Nanobody variants against a DUF2479 domain-containing protein

Target, a DUF2479 domain-containing protein: MQTIKRDIYVTKNVLQAPIEVTEGTNSIALEFDIKDYTIPGTAAAVVYSMCTRTMAEPNKALAEVDGNTITIIPSESFFHAGQNVMQIRVIDGDSKLISFNIIVKCTGKMRFGDEEEEKQTTLVEQLLKRFGNYEAELKDVRKGFAGESYDTAGEAVRKQIESVNQKVDKIETISTKEIDAI

Starting nanobody, numbered sequentially along the chain: QVQLQESGGGLVQAGGSLRLSCTTSGFTSSNDVMSWFRQAPGEEREFVGAIMWLDGSTDYADSVKGRFTISRDNAKNTFYLQMNSLKTEDTAVYYCAKLGFSFPDGPLEWEKYWGQGTQVTVSS

Predicted structure:
């Protein structure tokens, strides 16, 4: 997971480079380090986002608070194409802290036609994730019982079975010799 | 009470220029976003452009990028839409808008304010 970090000041409005994201991404963490305010250990944080092109109702994300660091992982619908404004709100009892606007530039994602084509694209992306998981499992199978590595899962199984068969054959040969020696 | 008033609309020939003004009656905070929208007859209101008050950064719809410019005058509580190389497709009612923030004791919602609109007509 990629992490984008920003130092945030709440007592002064410091110009910062815009955060840049692609619409629909959900594998990026945003980490804000509050530099001029000590976040109480009992405080909660919420991050709000509004796309300035639509001025629709803000999206919300409950943030993880760790000391003076506030982290969110935006959902795929948290930002929309165009400029978005974010605001961090830290709440502790009756106390509220509201940040200045944080600018997020959101580049529109590639579109594949109408809603049905977009649904098919999402399905393909889900299938690719599933295949990645299967590839990881098959890579694990290519590790042998004793830690040896094999080029394919089939090789791993066949060679380890062959090794067991050789050990069984050796035991059978010993047993036959013991019987004949009587 | 925040009020927005547009001015500068009118009739202009294609290829011409026009400058719209939007005056706000209230204080403009560095956190505010000031925007222009337009609505042609029978169509939905569409985004034209916006300016972040703090740093002056702008965003424009693709259909107007390179032709329209948003600017501001803090002393007059006014921001502008300079429209160049106008096309008949730019004919619409133009609205200015302000996106302000809720006070700490209210719901956490952006406050939205709209002007009354000014007609821009581009003739061929």

All structures and effects on binding here are computed predictions, plausible but not measured.

1. W110E, in CDR3, was predicted to be severely damaging. In the starting design, the tryptophan lay against target Y48, S49, M50, P58, V85 and Q87. With glutamate, the nanobody could not be placed reliably, probably because burying a charge on this largely nonpolar patch is costly. The starting design remained the template.

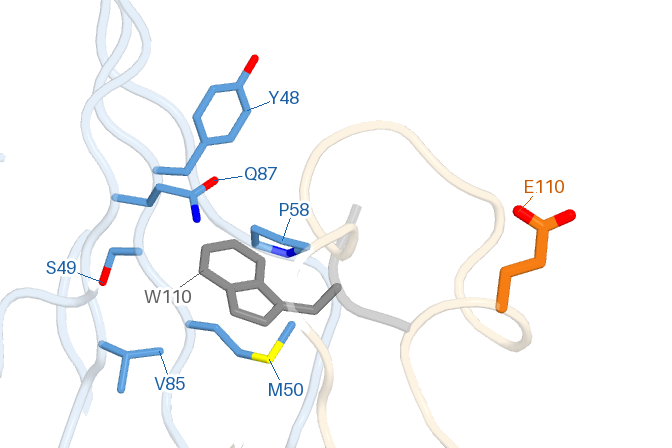
W110E laid onto the earlier pose beside target Y48, S49, M50, P58, V85 and Q87, with the old side chain gray, the new one orange and target residues blue. Only one of the repeated predictions is pictured each time, with dashes for its possible hydrogen bonds; the text counts only contacts that most of the models share.

2. S35D, in CDR1, was expected to reduce affinity sharply. The serine had only grazed target M55, and the aspartate variant gave no dependable binding mode. Binder F37, A97 and L99 also surrounded M55, so a carboxylate may have been poorly solvated there. The mutation was dropped.

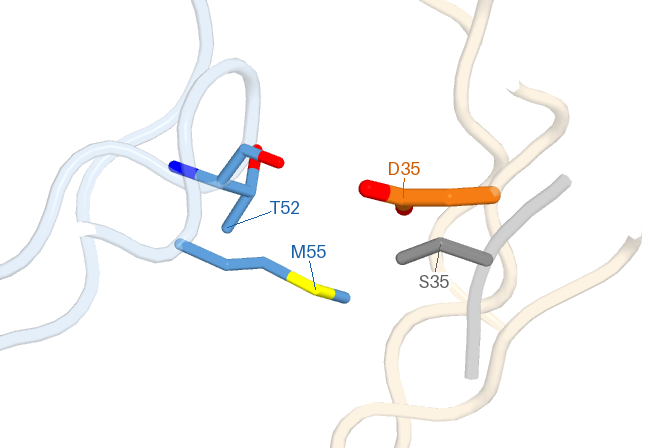
S35D with target T52 and M55.

3. With L99I, in CDR3, predicted affinity increased. Isoleucine rested against target M50 and M55 just as leucine had. Elsewhere, binder framework residue W114 gained contact with M55, while binder S30 lost its hydrogen bond to target N13. The β-branched side chain may have settled the packing around the methionines. This variant became the template.

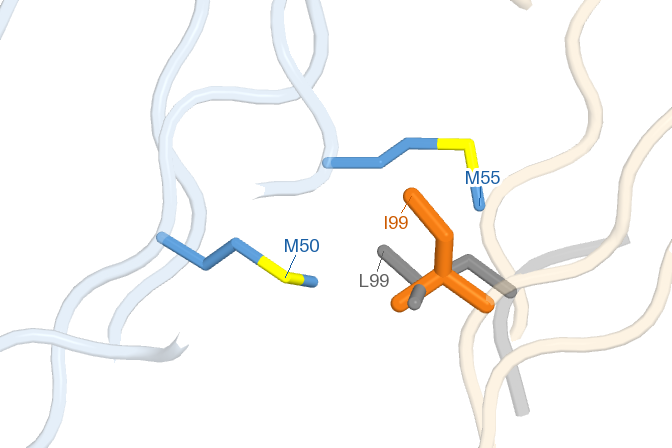
L99I with target M50 and M55.

4. P104G, in CDR3, made the modelled interaction weaker. Neither proline nor glycine touched the target consistently, so the contacts offered no explanation. Glycine may have loosened the loop without gaining anything in return. The template kept its proline.

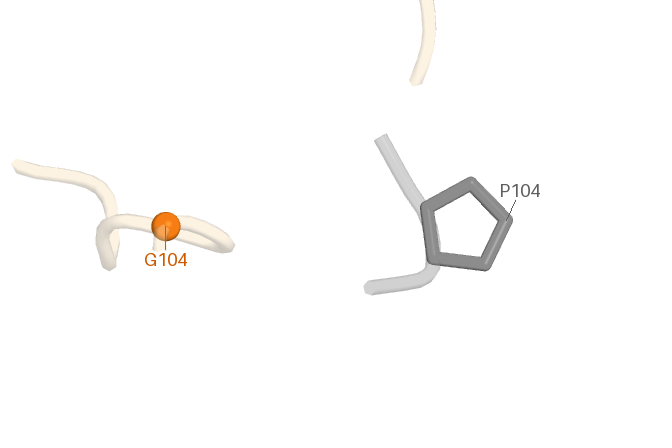
P104G with the old binder laid onto the new pose and no target residue near enough to draw.

5. I99L and W110V, both in CDR3, were expected to give a weaker binder. The restored leucine touched target T52 as well as M50 and M55. Valine retained only M50, where tryptophan had also reached target P58, V85 and Q87. Binder N31 lost contacts with target F100 and N101, and binder F101 left target Q87, although binder F103 picked up target I98. Because the pair also reversed round 3, the loss could not be assigned to valine alone. Neither mutation was kept.

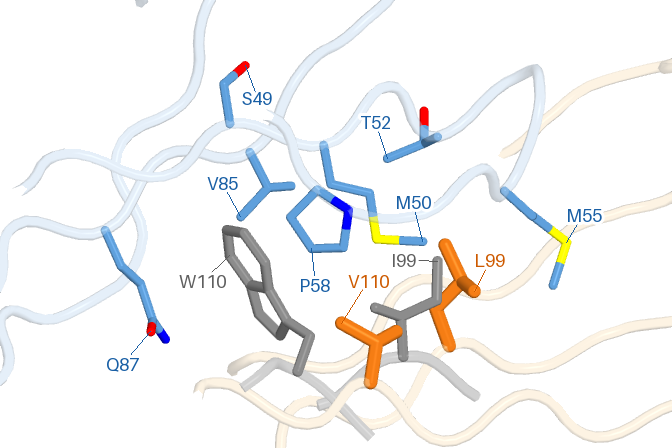
I99L and W110V with target S49, M50, T52, M55, P58, V85 and Q87.

6. S57A in CDR2 and L108F in CDR3 together decreased predicted affinity. Binder position 57 was peripheral, with serine brushing target Q83 and I103 and alanine only Q83. Binder L108 had leaned on target K96 and hydrogen bonded through its backbone to target R89, whereas phenylalanine held no lasting contact. That made L108F the likelier cause, though it was not tested alone. The template was unchanged.

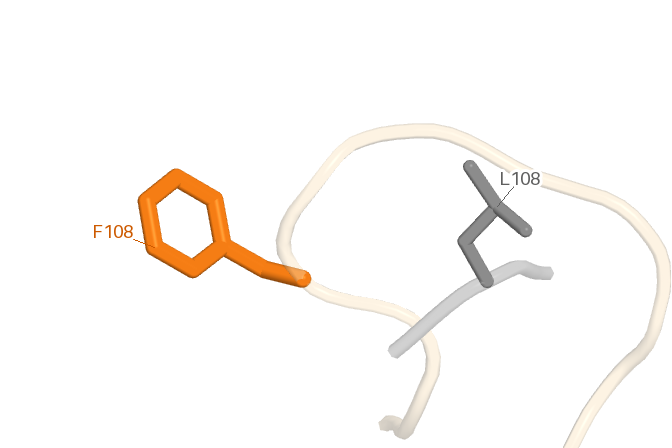
L108F with the old binder laid onto the new pose and no target residue within drawing range.

7. D105Y, in CDR3, was predicted to be damaging. Aspartate had no stable partner on the target, and tyrosine only skimmed target K96 and I98. Such marginal contacts did not account for the decline, though the ring may have remained largely exposed. The L99I variant stayed the template.

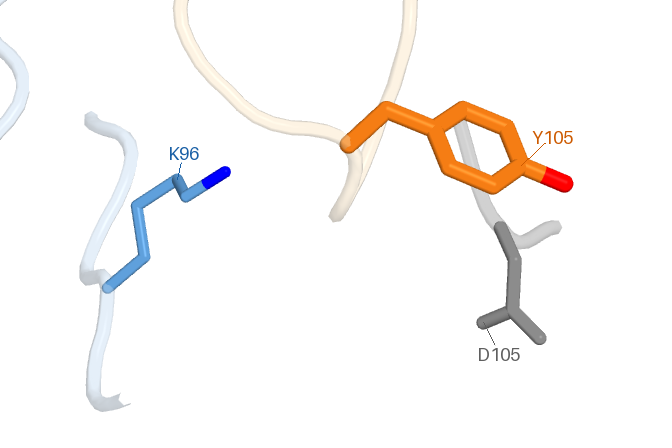
D105Y near target K96, with the old binder laid onto the new pose.

8. When P104G and D105Y were combined, the modelled interaction got stronger. Neither original residue had engaged the target steadily. Now binder G104 formed a backbone-to-backbone hydrogen bond with target I98, and binder Y105 lay against neighbouring target L97. In CDR1, S30 and N31 gained hydrogen bonds to target N13 and N101, respectively. Each mutation had been unfavourable alone, so the benefit depended on the pair. Plausibly, glycine supplied the flexibility and backbone NH that proline lacks, while tyrosine anchored the freed loop to the target strand. Both entered the template.

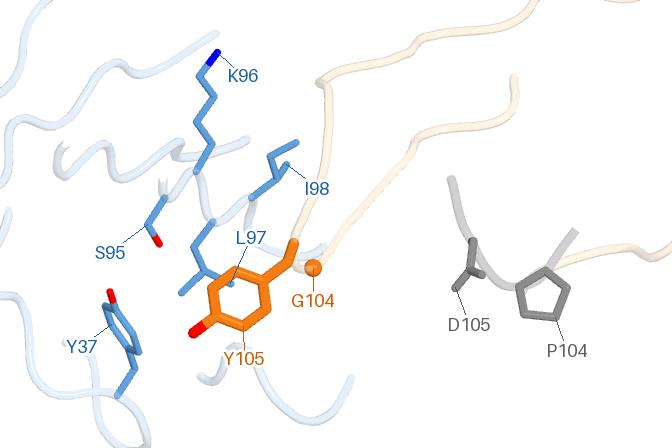
P104G and D105Y with target Y37, S95, K96, L97 and I98, the old binder laid onto the new pose.

9. F101Q, in CDR3, was expected to reduce affinity. The phenyl ring had sat among target M50, V85, Q87 and N101. Glutamine instead hydrogen bonded to the backbone of target S99 and N101 and touched target F100. CDR1 contacts shifted too, with binder N31 giving up target F100 and bonding to target N13. The new polar contacts apparently did not repay the lost hydrophobic burial, and phenylalanine was retained.

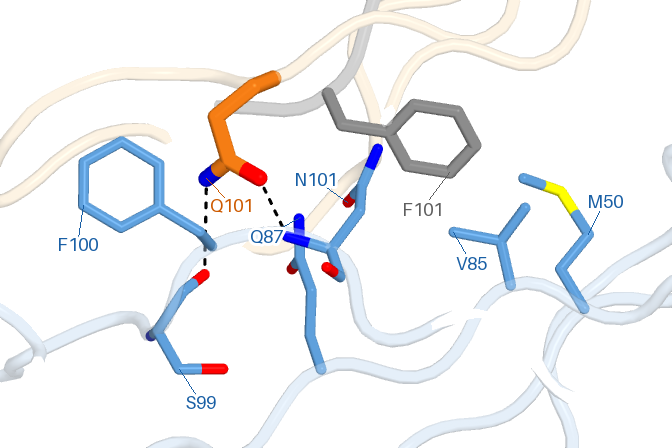
F101Q with target M50, V85, Q87, S99, F100 and N101.

10. With G104I and K112V, both in CDR3, predicted affinity decreased steeply. In the template, G104 bonded to the backbone of target I98, while K112 lay along target M55 and hydrogen bonded to its backbone. The variant had no trustworthy pose. Isoleucine could have restricted the loop, and valine cannot donate a side-chain hydrogen bond, but their effects were not separated. Both were discarded.

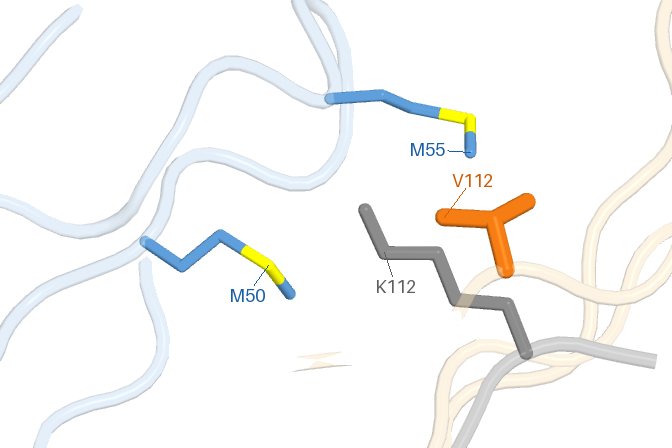
K112V with target M50 and M55.

11. S30N, in CDR1, was predicted to be tolerated, with no clear change. Serine's hydrogen bond to target N13 gave way to a glancing contact from asparagine. That bond had come and gone in earlier rounds, which also suggested it contributed little. The template kept serine.

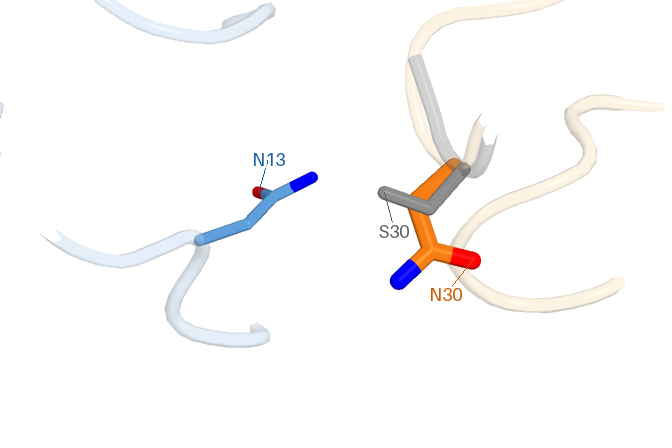
S30N with target N13.

12. F103Y and W110V, both in CDR3, left predicted affinity about level. Tyrosine met target F100 as phenylalanine had. Valine kept target M50 but gave up tryptophan's packing against Y48 and P58 and its hydrogen bond to Q87. Meanwhile, binder I99 reached target T52, and binder K112 gained contact with M50 and a salt bridge to target E57. These gains, or the tyrosine, may have compensated. In this setting a small hydrophobic residue sufficed at position 110, but the pair was not adopted.

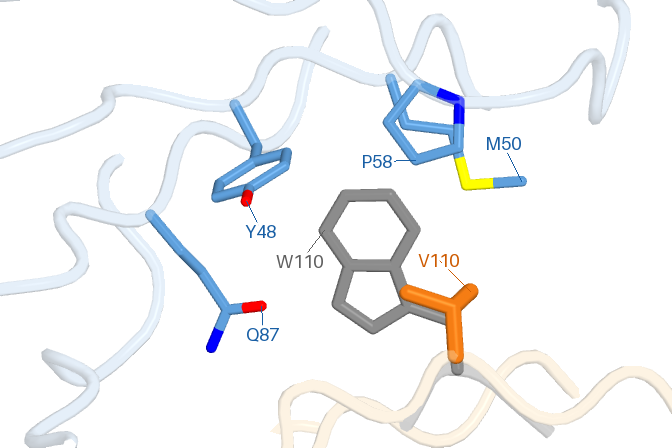
W110V with target Y48, M50, P58 and Q87.

13. W53G, in CDR2, was predicted to be advantageous. The tryptophan had made no persistent target contact, and glycine came only just within reach of target I103. The larger changes involved its neighbours: binder M52 traded target V85 for T52, binder L54 added target V14, and the backbone of binder T58 hydrogen bonded to target Q83. Removing the bulky ring probably let CDR2 seat itself better. This variant became the template.

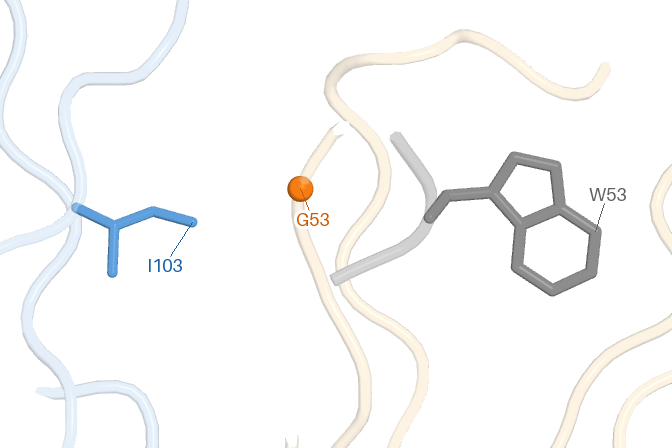
W53G near target I103, with the old binder laid onto the new pose.

14. Y105W, in CDR3, left the modelled interaction essentially unchanged. Where tyrosine had contacted target L97, tryptophan also covered Y37, S95 and K96, and binder G106 gained a backbone hydrogen bond with K96. The contacts did not reveal why this wider footprint brought no benefit. Tyrosine stayed in the template.

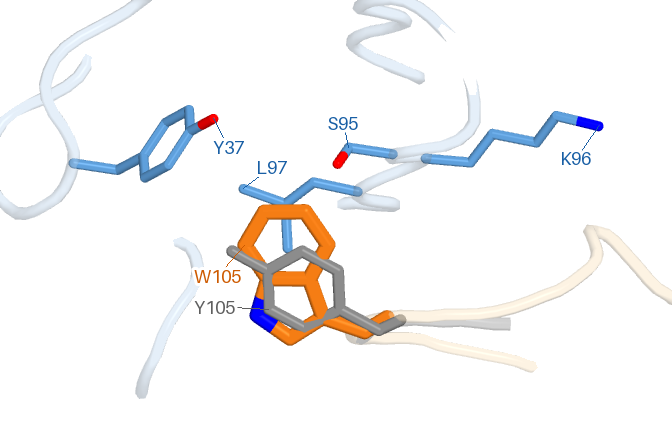
Y105W with target Y37, S95, K96 and L97.

15. I99P, in CDR3, was expected to yield a far weaker binder. Proline still touched target M50 and M55, and binder A97 and F101 even gained contacts with target M55 and P58, respectively. The losses appeared in CDR1, where S30 released target N13 and N31 lost its packing against target F100 and a hydrogen bond to target N101. Proline's constrained backbone and missing NH may have distorted the base of CDR3 and disturbed the adjacent loop. The mutation was rejected.

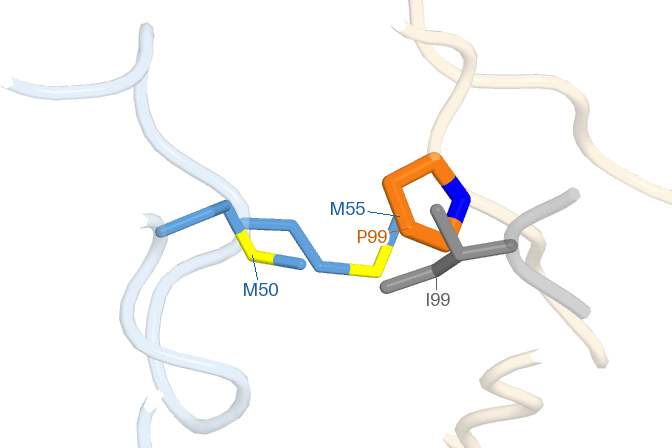
I99P with target M50 and M55.

The best design overall came from round 13 and carried W53G, L99I, P104G and D105Y. It was expected to be a much stronger binder than the starting nanobody.

Final sequence: QVQLQESGGGLVQAGGSLRLSCTTSGFTSSNDVMSWFRQAPGEEREFVGAIMGLDGSTDYADSVKGRFTISRDNAKNTFYLQMNSLKTEDTAVYYCAKIGFSFGYGPLEWEKYWGQGTQVTVSS

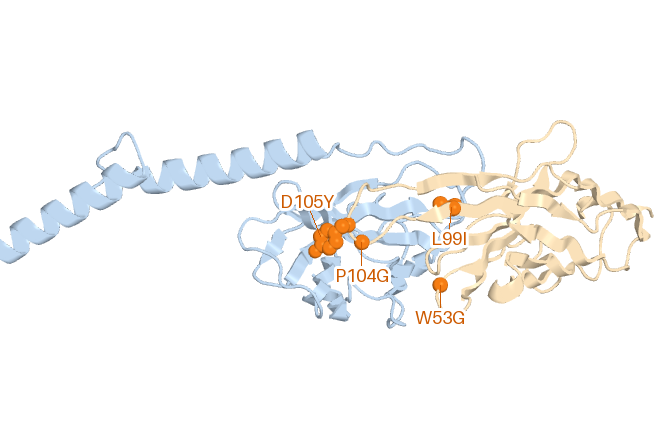
The whole final complex, with the target pale blue, the binder pale orange and side chains that differ from the start as orange spheres.

For this target, the predictions favoured hydrophobic cover over M50, M55 and the nearby strand surface, supplied by binder F37, I99, F101, W110 and W114, with K112 bonding to the backbone of target M55. Isoleucine was the best residue tried at binder position 99, and phenylalanine outperformed glutamine at 101. Position 110 suited tryptophan, although valine was tolerated alongside F103Y.

Along target L97 and I98, the models preferred glycine at binder position 104 paired with tyrosine or tryptophan at 105. In CDR2 they favoured glycine at 53, leaving its neighbours to engage the target. Binder N31 against target N101 and the salt bridge from binder D59 to target R53 added polar contacts, though neither position was varied.

The predictions argued against acidic residues at binder positions 35 and 110, proline at 99, and either P104G or D105Y alone. They also disfavoured S57A with L108F, and G104I with K112V. Extra contacts were not enough in themselves to raise predicted affinity, and the gains seemed to depend on how well each loop as a whole fitted the target.